# Fitting a nanobody to a YqcC family protein

A helix-borne tryptophan, offering both a broad ring and a backbone hydrogen-bonding site, marks this patch of a YqcC family protein from Enterobacteriaceae. All structures and binding effects here are computed, not measured.

Target: MQMSIHNQVRRSLQAIEQSMRDLALWQAGPPEPEAFSSTEPFCIDSMSAEAWLQWVFLPRMYALLDAEA

Starting nanobody: DVQLVESGGGLVQPGGSLRLSCAASGRTISLYTMGWFRQAPGKAREFVVAIHYTGIIKDAVSLEGRFTISRDNAKNTVYLQINSLRPEDTAVYYCASIFVTPRYKWGDEEDYDYWGQGTLVTVSS

Computed backbone of the complex, before any changes:
């Protein structure tokens, strides 16, 4: 039986997280709260790409998967 | 760290609507997932609806979409709109929050760190 799309996406997100940890890009704490108020794509005016992946993209994707489960 | 104060509860008639507020202080809510729970007399506290700090909303399927959450980061406040009220919605409603984390569950009360005192909603027939 094939793995659901939901589970396939979750595995991919976990792989992204692991890759960031392996590359020493995973940070211990979030950016300042003001960084999350950006209206620019990818919060490019307020945080690094790595911070965006760790604190905006991945959490949003996990939250979406959890909300649809 | 963050303090939450609910308001807007009261006596309403069946079929009516009510809007609850949760004012946060001490910290801005922009990095918090905010949720609403309720506890009816003699029952366990149950999940109603939450908004993830990234904007995703999760609600309790059993409540059939009658409960809508929204937030206003500028006012540091979260709202719960309750529509088509029924007597079984009588409960103390609690606002709760989780500080930002890369991964988590957000539909269970055990995951919420900070809680308000609650506001009573009574639906009379």
């Amino acid at each position: 039986m094939q793995m659901s799309i939901h589970n396939q996406v979750r595995r991919s997100l976990q792989a992204i997280e692991q890759s960031m940890r392996d590359l020493a890009l995973w940070q211990a704490g979030p950016p300042e709260p003001e960084a999350f108020s950006s209206t620019e794509p990818f919060c490019i005016d307020s945080m690094s790409a790595e911070a965006w992946l760790q604190w905006v993209f991945l959490p949003r994707m996990y939250a979406l998967l959890d909300a649809e489960a | 760290d963050v303090q939450l104060v609910e308001s807007g509860g009261g006596l309403v008639q069946p079929g009516g609507s009510l809007r609850l507020s949760c004012a946060a202080s001490g910290r801005t809510i922009s990095l918090y997932t905010m949720g609403w729970f309720r506890q009816a007399p003699g029952k366990a506290r149950e999940f109603v609806v939450a908004i993830h700090y990234t904007g995703i909303i999760k609600d309790a399927v059993s409540l059939e979409g009658r409960f809508t959450i929204s937030r206003d980061n500028a006012k540091n406040t979260v709202y719960l709109q309750i529509n088509s009220l029924r007597p079984e919605d009588t409960a103390v409603y609690y606002c709760a929050s989780i500080f930002v984390t890369p991964r988590y569950k957000w539909g269970d009360e055990e995951d919420y760190d900070y809680w308000g005192q609650g506001t009573l909603v009574t639906v009379s027939s």

Numbering is sequential along each chain, without an antibody scheme. That tryptophan is the target's Trp55. The nanobody's CDR1 lies against target Pro33 and Phe36, CDR2 follows the helical stretch from Trp55 to Ala67, and CDR3 reaches Pro30, Trp55 and Asp66. Every edit is to the nanobody, and each mutant is compared with the template, the best design so far.

## R103G + W106Y

Q: Is R103G + W106Y predicted to make a stronger or weaker binder?

A: Weaker, with no reliable placement on the target. In CDR3, Arg103 grazes target Gln14, Glu17 and Tyr62, while Trp106 covers Ala63, Asp66 and Ala67 and hydrogen-bonds to Asp66. Glycine adds flexibility and tyrosine shrinks the ring; either could be responsible.

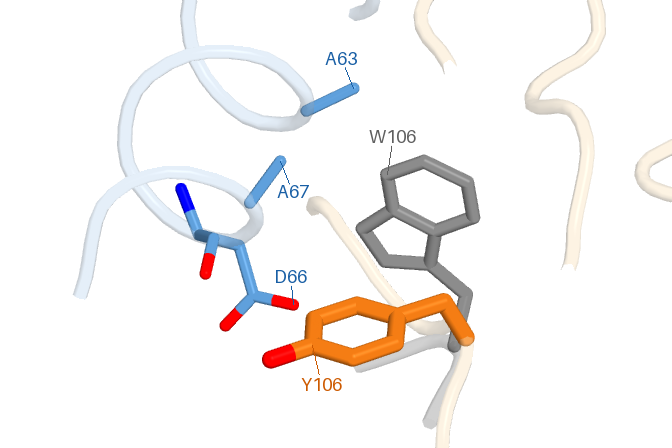
W106Y overlaid on the template's pose near target Ala63, Asp66 and Ala67, with the old side chain gray, the new one orange and target residues blue. Dashes in these pictures mark polar contacts in a single prediction; some don't hold up in repeat predictions, and the text doesn't count them.

## T54P

Q: How does T54P stack up against the template on predicted binding?

A: Behind it, and its pose is uncertain. Thr54 in CDR2 rests on target Pro59 and Arg60, and its backbone hydrogen-bonds to Arg60. Proline restricts backbone shape, which may disturb that fit.

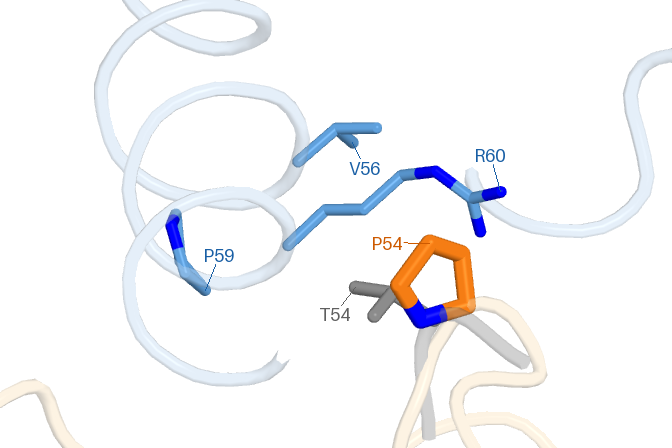
T54P on the template's pose, beside target Val56, Pro59 and Arg60.

## G55Y + I56L

Q: Would G55Y + I56L be expected to tighten or loosen the grip?

A: Loosen it; no dependable pose emerges. In CDR2, Gly55 skims target Arg60, and Ile56 fits against Arg60, Ala63 and Leu64. Added bulk or altered branching could upset the loop, but this mutant cannot separate them.

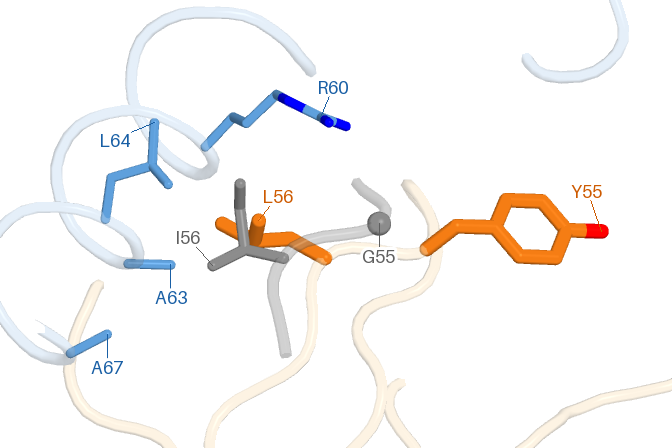
G55Y + I56L near target Arg60, Ala63 and Leu64.

## I57Y + R103I

Q: Does I57Y + R103I improve predicted binding?

A: No, it makes binding worse and leaves the pose unresolved. CDR2's Ile57 only brushes target Ala67, and CDR3's Arg103 is similarly peripheral. Such light contacts do not explain the loss or identify the edit behind it.

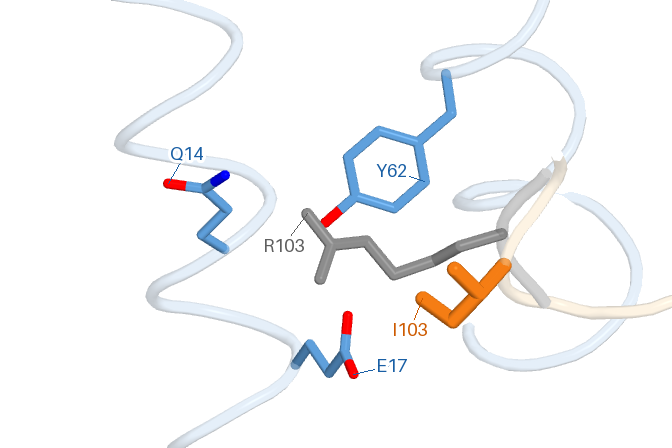
R103I near target Gln14, Glu17 and Tyr62.

## R103L

Q: Would you keep R103L or drop it?

A: Drop it; predicted binding suffers and no convincing pose remains. Replacing Arg103 alone is enough to hurt, so its loss may have contributed to both earlier pairs. Perhaps its positive charge suits nearby target Glu17, which glycine, isoleucine and leucine cannot complement.

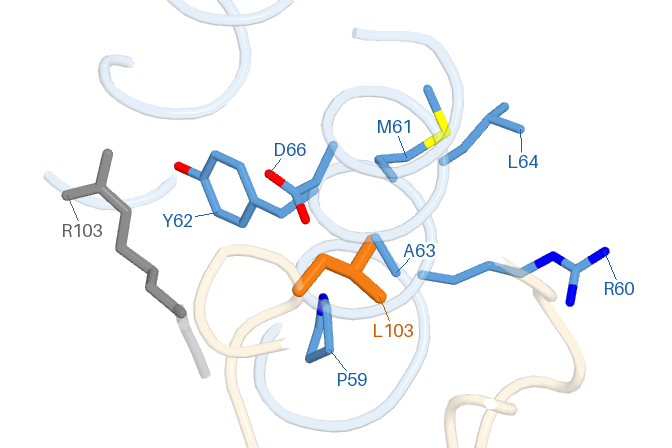
R103L on the template's pose, near target Tyr62, Ala63 and Asp66.

## L31A

Q: With L31A, would you expect a stronger or weaker binder?

A: Stronger, and it becomes the template. Ala31 in CDR1 keeps leucine's contacts with target Pro33 and Phe36. Elsewhere, nanobody Thr28 now meets Pro33, Ser30 hydrogen-bonds to target Ser37, and Tyr53 reaches Phe36. The smaller side chain probably lets its neighbors settle closer.

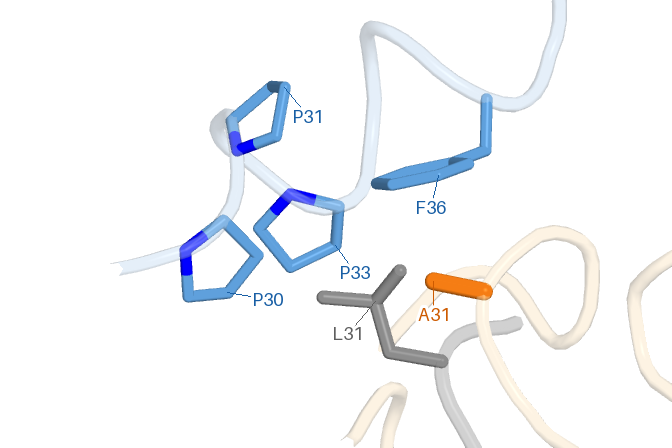
L31A beside target Pro33 and Phe36.

## T54D

Q: How does T54D compare with the template on predicted binding?

A: Far behind it, with no trustworthy pose. Thr54 now nestles against target Val56 as well as Pro59 and Arg60. Aspartate might seem a natural partner for arginine, but the existing hydrogen bond uses the nanobody's backbone, and a charge probably fits poorly against valine and proline.

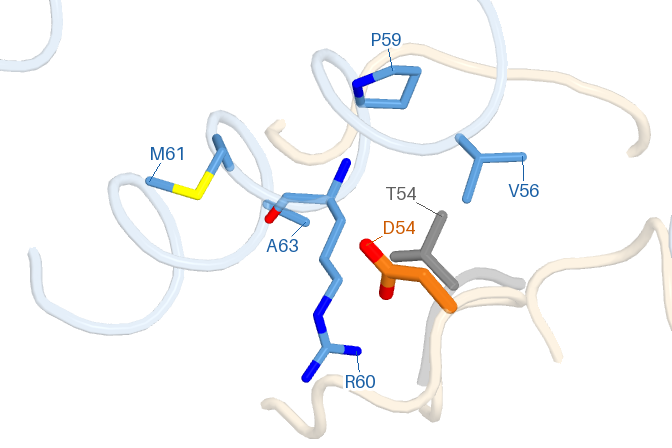
T54D on the template's pose, near target Val56, Pro59 and Arg60.

## Y53W

Q: Would Y53W tighten or loosen the modelled grip?

A: Loosen it. Like tyrosine, tryptophan at this CDR2 position contacts target Phe36 and Pro59 and hydrogen-bonds to the backbone of target Trp55. Nanobody Pro102 gains contact with Trp55, but Thr28 loses target Pro33. The larger ring may nudge CDR1 away, though the contacts offer no clear explanation.

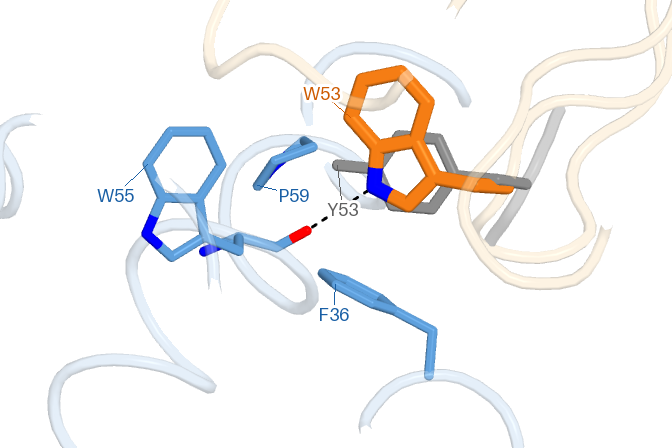
Y53W among target Phe36, Trp55 and Pro59.

## I56L

Q: Is I56L alone predicted to improve binding?

A: No, it makes binding much worse, and the nanobody cannot be placed with confidence. Leucine matches isoleucine in size but branches farther from the backbone. The surface formed by target Arg60, Ala63 and Leu64 apparently selects for shape as well as hydrophobicity.

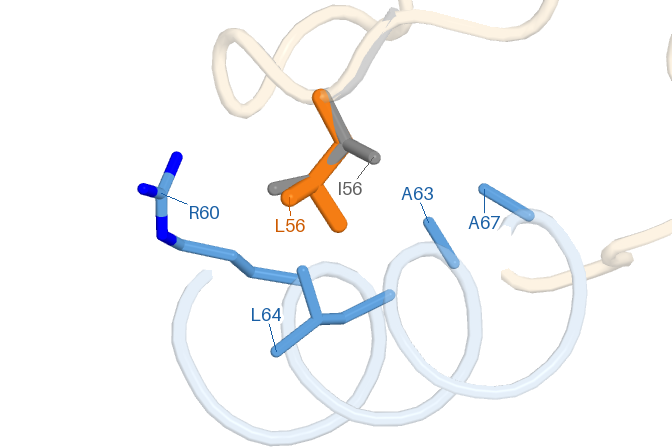
I56L on the template's pose, against target Arg60, Ala63 and Leu64.

## I56M

Q: Would you keep or drop I56M?

A: Drop it; predicted binding suffers badly, again without a settled pose. Methionine is hydrophobic but unbranched and flexible. Together with leucine's result, this suggests that Ile56's branch near the backbone helps it fit the target helix.

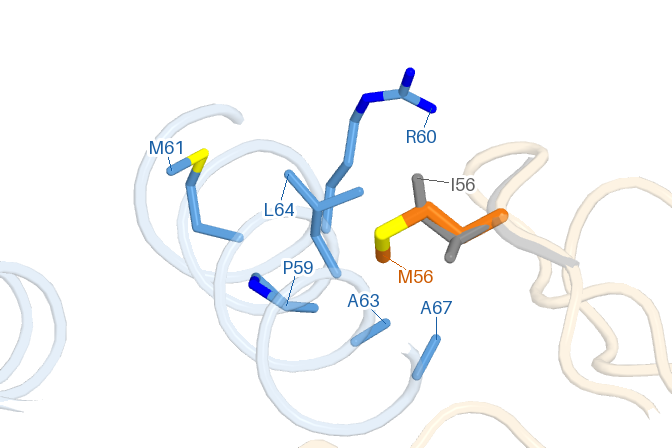
I56M on the template's pose, near target Arg60, Ala63 and Leu64.

## T28S

Q: Is the T28S mutant a stronger or weaker binder in the prediction?

A: Weaker. Thr28 in CDR1 leans on target Pro33, whereas serine merely grazes target Ser37. Nanobody Trp106 picks up contact with target Ala67, yet the missing methyl group, well suited to a proline ring, seems to matter more.

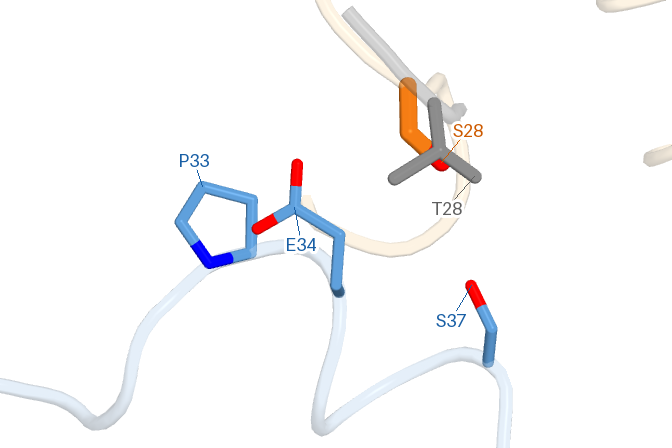
T28S near target Pro33, Glu34 and Ser37.

## F99I

Q: Where does F99I stand against the template on predicted binding?

A: Far behind it. Phe99 in CDR3 lies against target Pro30 and Pro33, while isoleucine makes no lasting contact. Aromatic faces pair well with proline rings, and that loss likely outweighs the gains elsewhere: nanobody Pro102 touches target Trp55, and Arg103 forms a salt bridge with target Glu17.

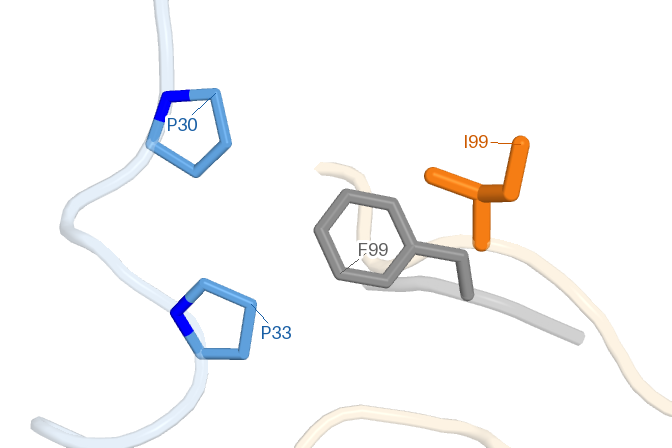
F99I beside target Pro30 and Pro33.

## R27S

Q: Should R27S tighten or loosen the predicted grip?

A: Tighten it, so it joins L31A in the template. Arg27 in CDR1 has no persistent contact, and serine just brushes target Pro33. That hardly explains the gain, though shedding a long, charged side chain may help the loop settle.

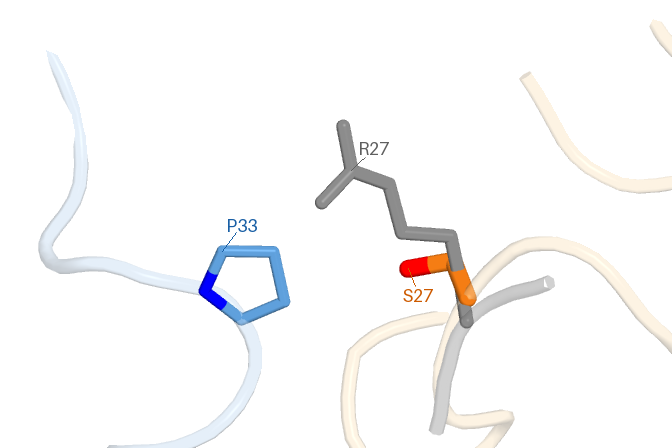
R27S near target Pro33.

## S30A + I98R

Q: Does S30A + I98R improve modelled binding?

A: Yes, and both edits enter the template. Ala30 in CDR1 stays against target Phe36 and Ser37 but gives up serine's hydrogen bond to Ser37; a methyl group may suit the neighboring ring. CDR3 position 98 makes no sustained contact as isoleucine or arginine. Neither edit is tested alone, so neither can take the credit.

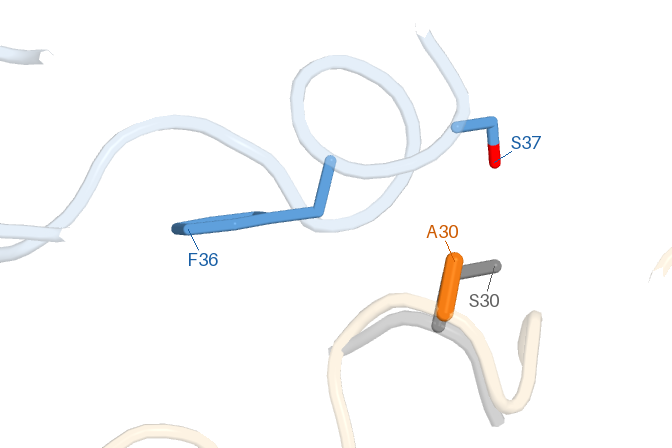
S30A beside target Phe36 and Ser37.

## S27Y + T54R

Q: Would you keep S27Y + T54R or drop it?

A: Drop it; predicted binding falls sharply and the pose becomes unreliable. Tyrosine restores bulk where Ser27 skims target Pro33. Arginine replaces the compact Thr54 and puts a positive charge beside target Arg60. Proline and aspartate also fare poorly at 54, making T54R suspect, but either edit could contribute.

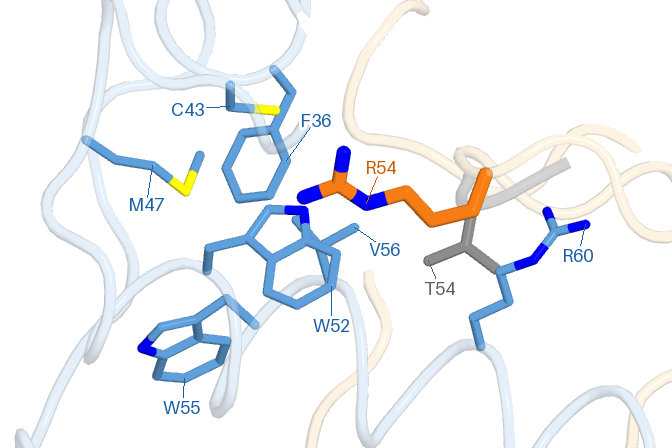
T54R on the template's pose, near target Trp55, Val56 and Arg60.

## G55T + I56L

Q: Would you predict stronger or weaker binding for G55T + I56L?

A: Much weaker, with no credible pose. Threonine adds a branched side chain where Gly55 passes target Arg60, and leucine again replaces Ile56 against the target helix. I56L is very damaging alone, so this says little about position 55.

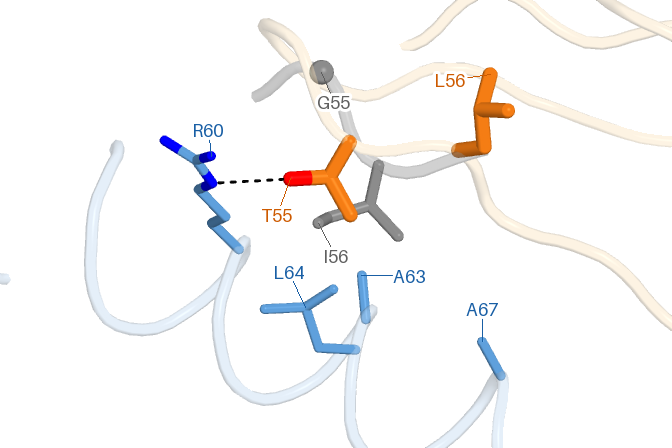
G55T + I56L near target Arg60, Ala63 and Leu64.

## The resulting design

The best design carries R27S + S30A + L31A + I98R. It is predicted to bind far better than the starting nanobody, with moderate confidence in its modelled interface.

Final nanobody: DVQLVESGGGLVQPGGSLRLSCAASGSTIAAYTMGWFRQAPGKAREFVVAIHYTGIIKDAVSLEGRFTISRDNAKNTVYLQINSLRPEDTAVYYCASRFVTPRYKWGDEEDYDYWGQGTLVTVSS

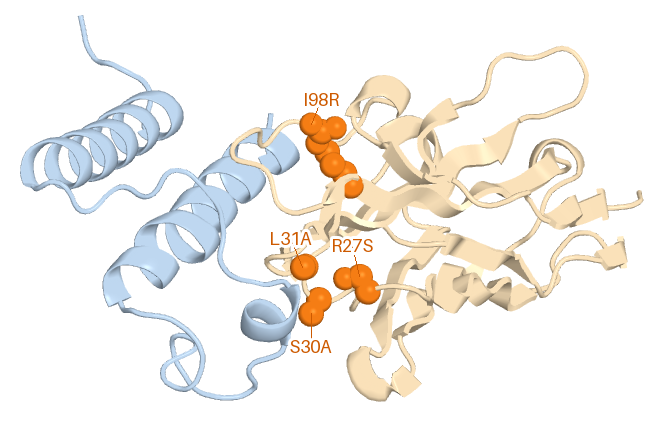
The whole final complex, with the target pale blue, the nanobody pale orange and side chains that differ from the start as orange spheres.

## What this target wants

Around target Pro33, Phe36 and Ser37, the predictions favor a compact CDR1: serine at 27, alanine at 31, and threonine at 28, which in the final model touches Pro33 and hydrogen-bonds to Ser37. Ala30 and CDR3's Arg98 are supported only as a pair.

Along the target helix, they favor the original CDR2: Tyr53 hydrogen-bonding to the backbone of target Trp55, the small, uncharged Thr54 beside Val56, Pro59 and Arg60, and the branched Ile56 against Arg60, Ala63 and Leu64. In CDR3, they favor aromatic Phe99 over target Pro30 and Pro33, and keeping Arg103 despite its light contact.

Nanobody His52, Val100, Pro102 and Tyr104 add packing, while Lys58 and Trp106 engage target Asp66 through a salt bridge and a hydrogen bond, though none is varied alone. The predictions disfavor proline or aspartate at 54, a larger ring at 53, and even conservative-looking swaps at 28, 56 and 99.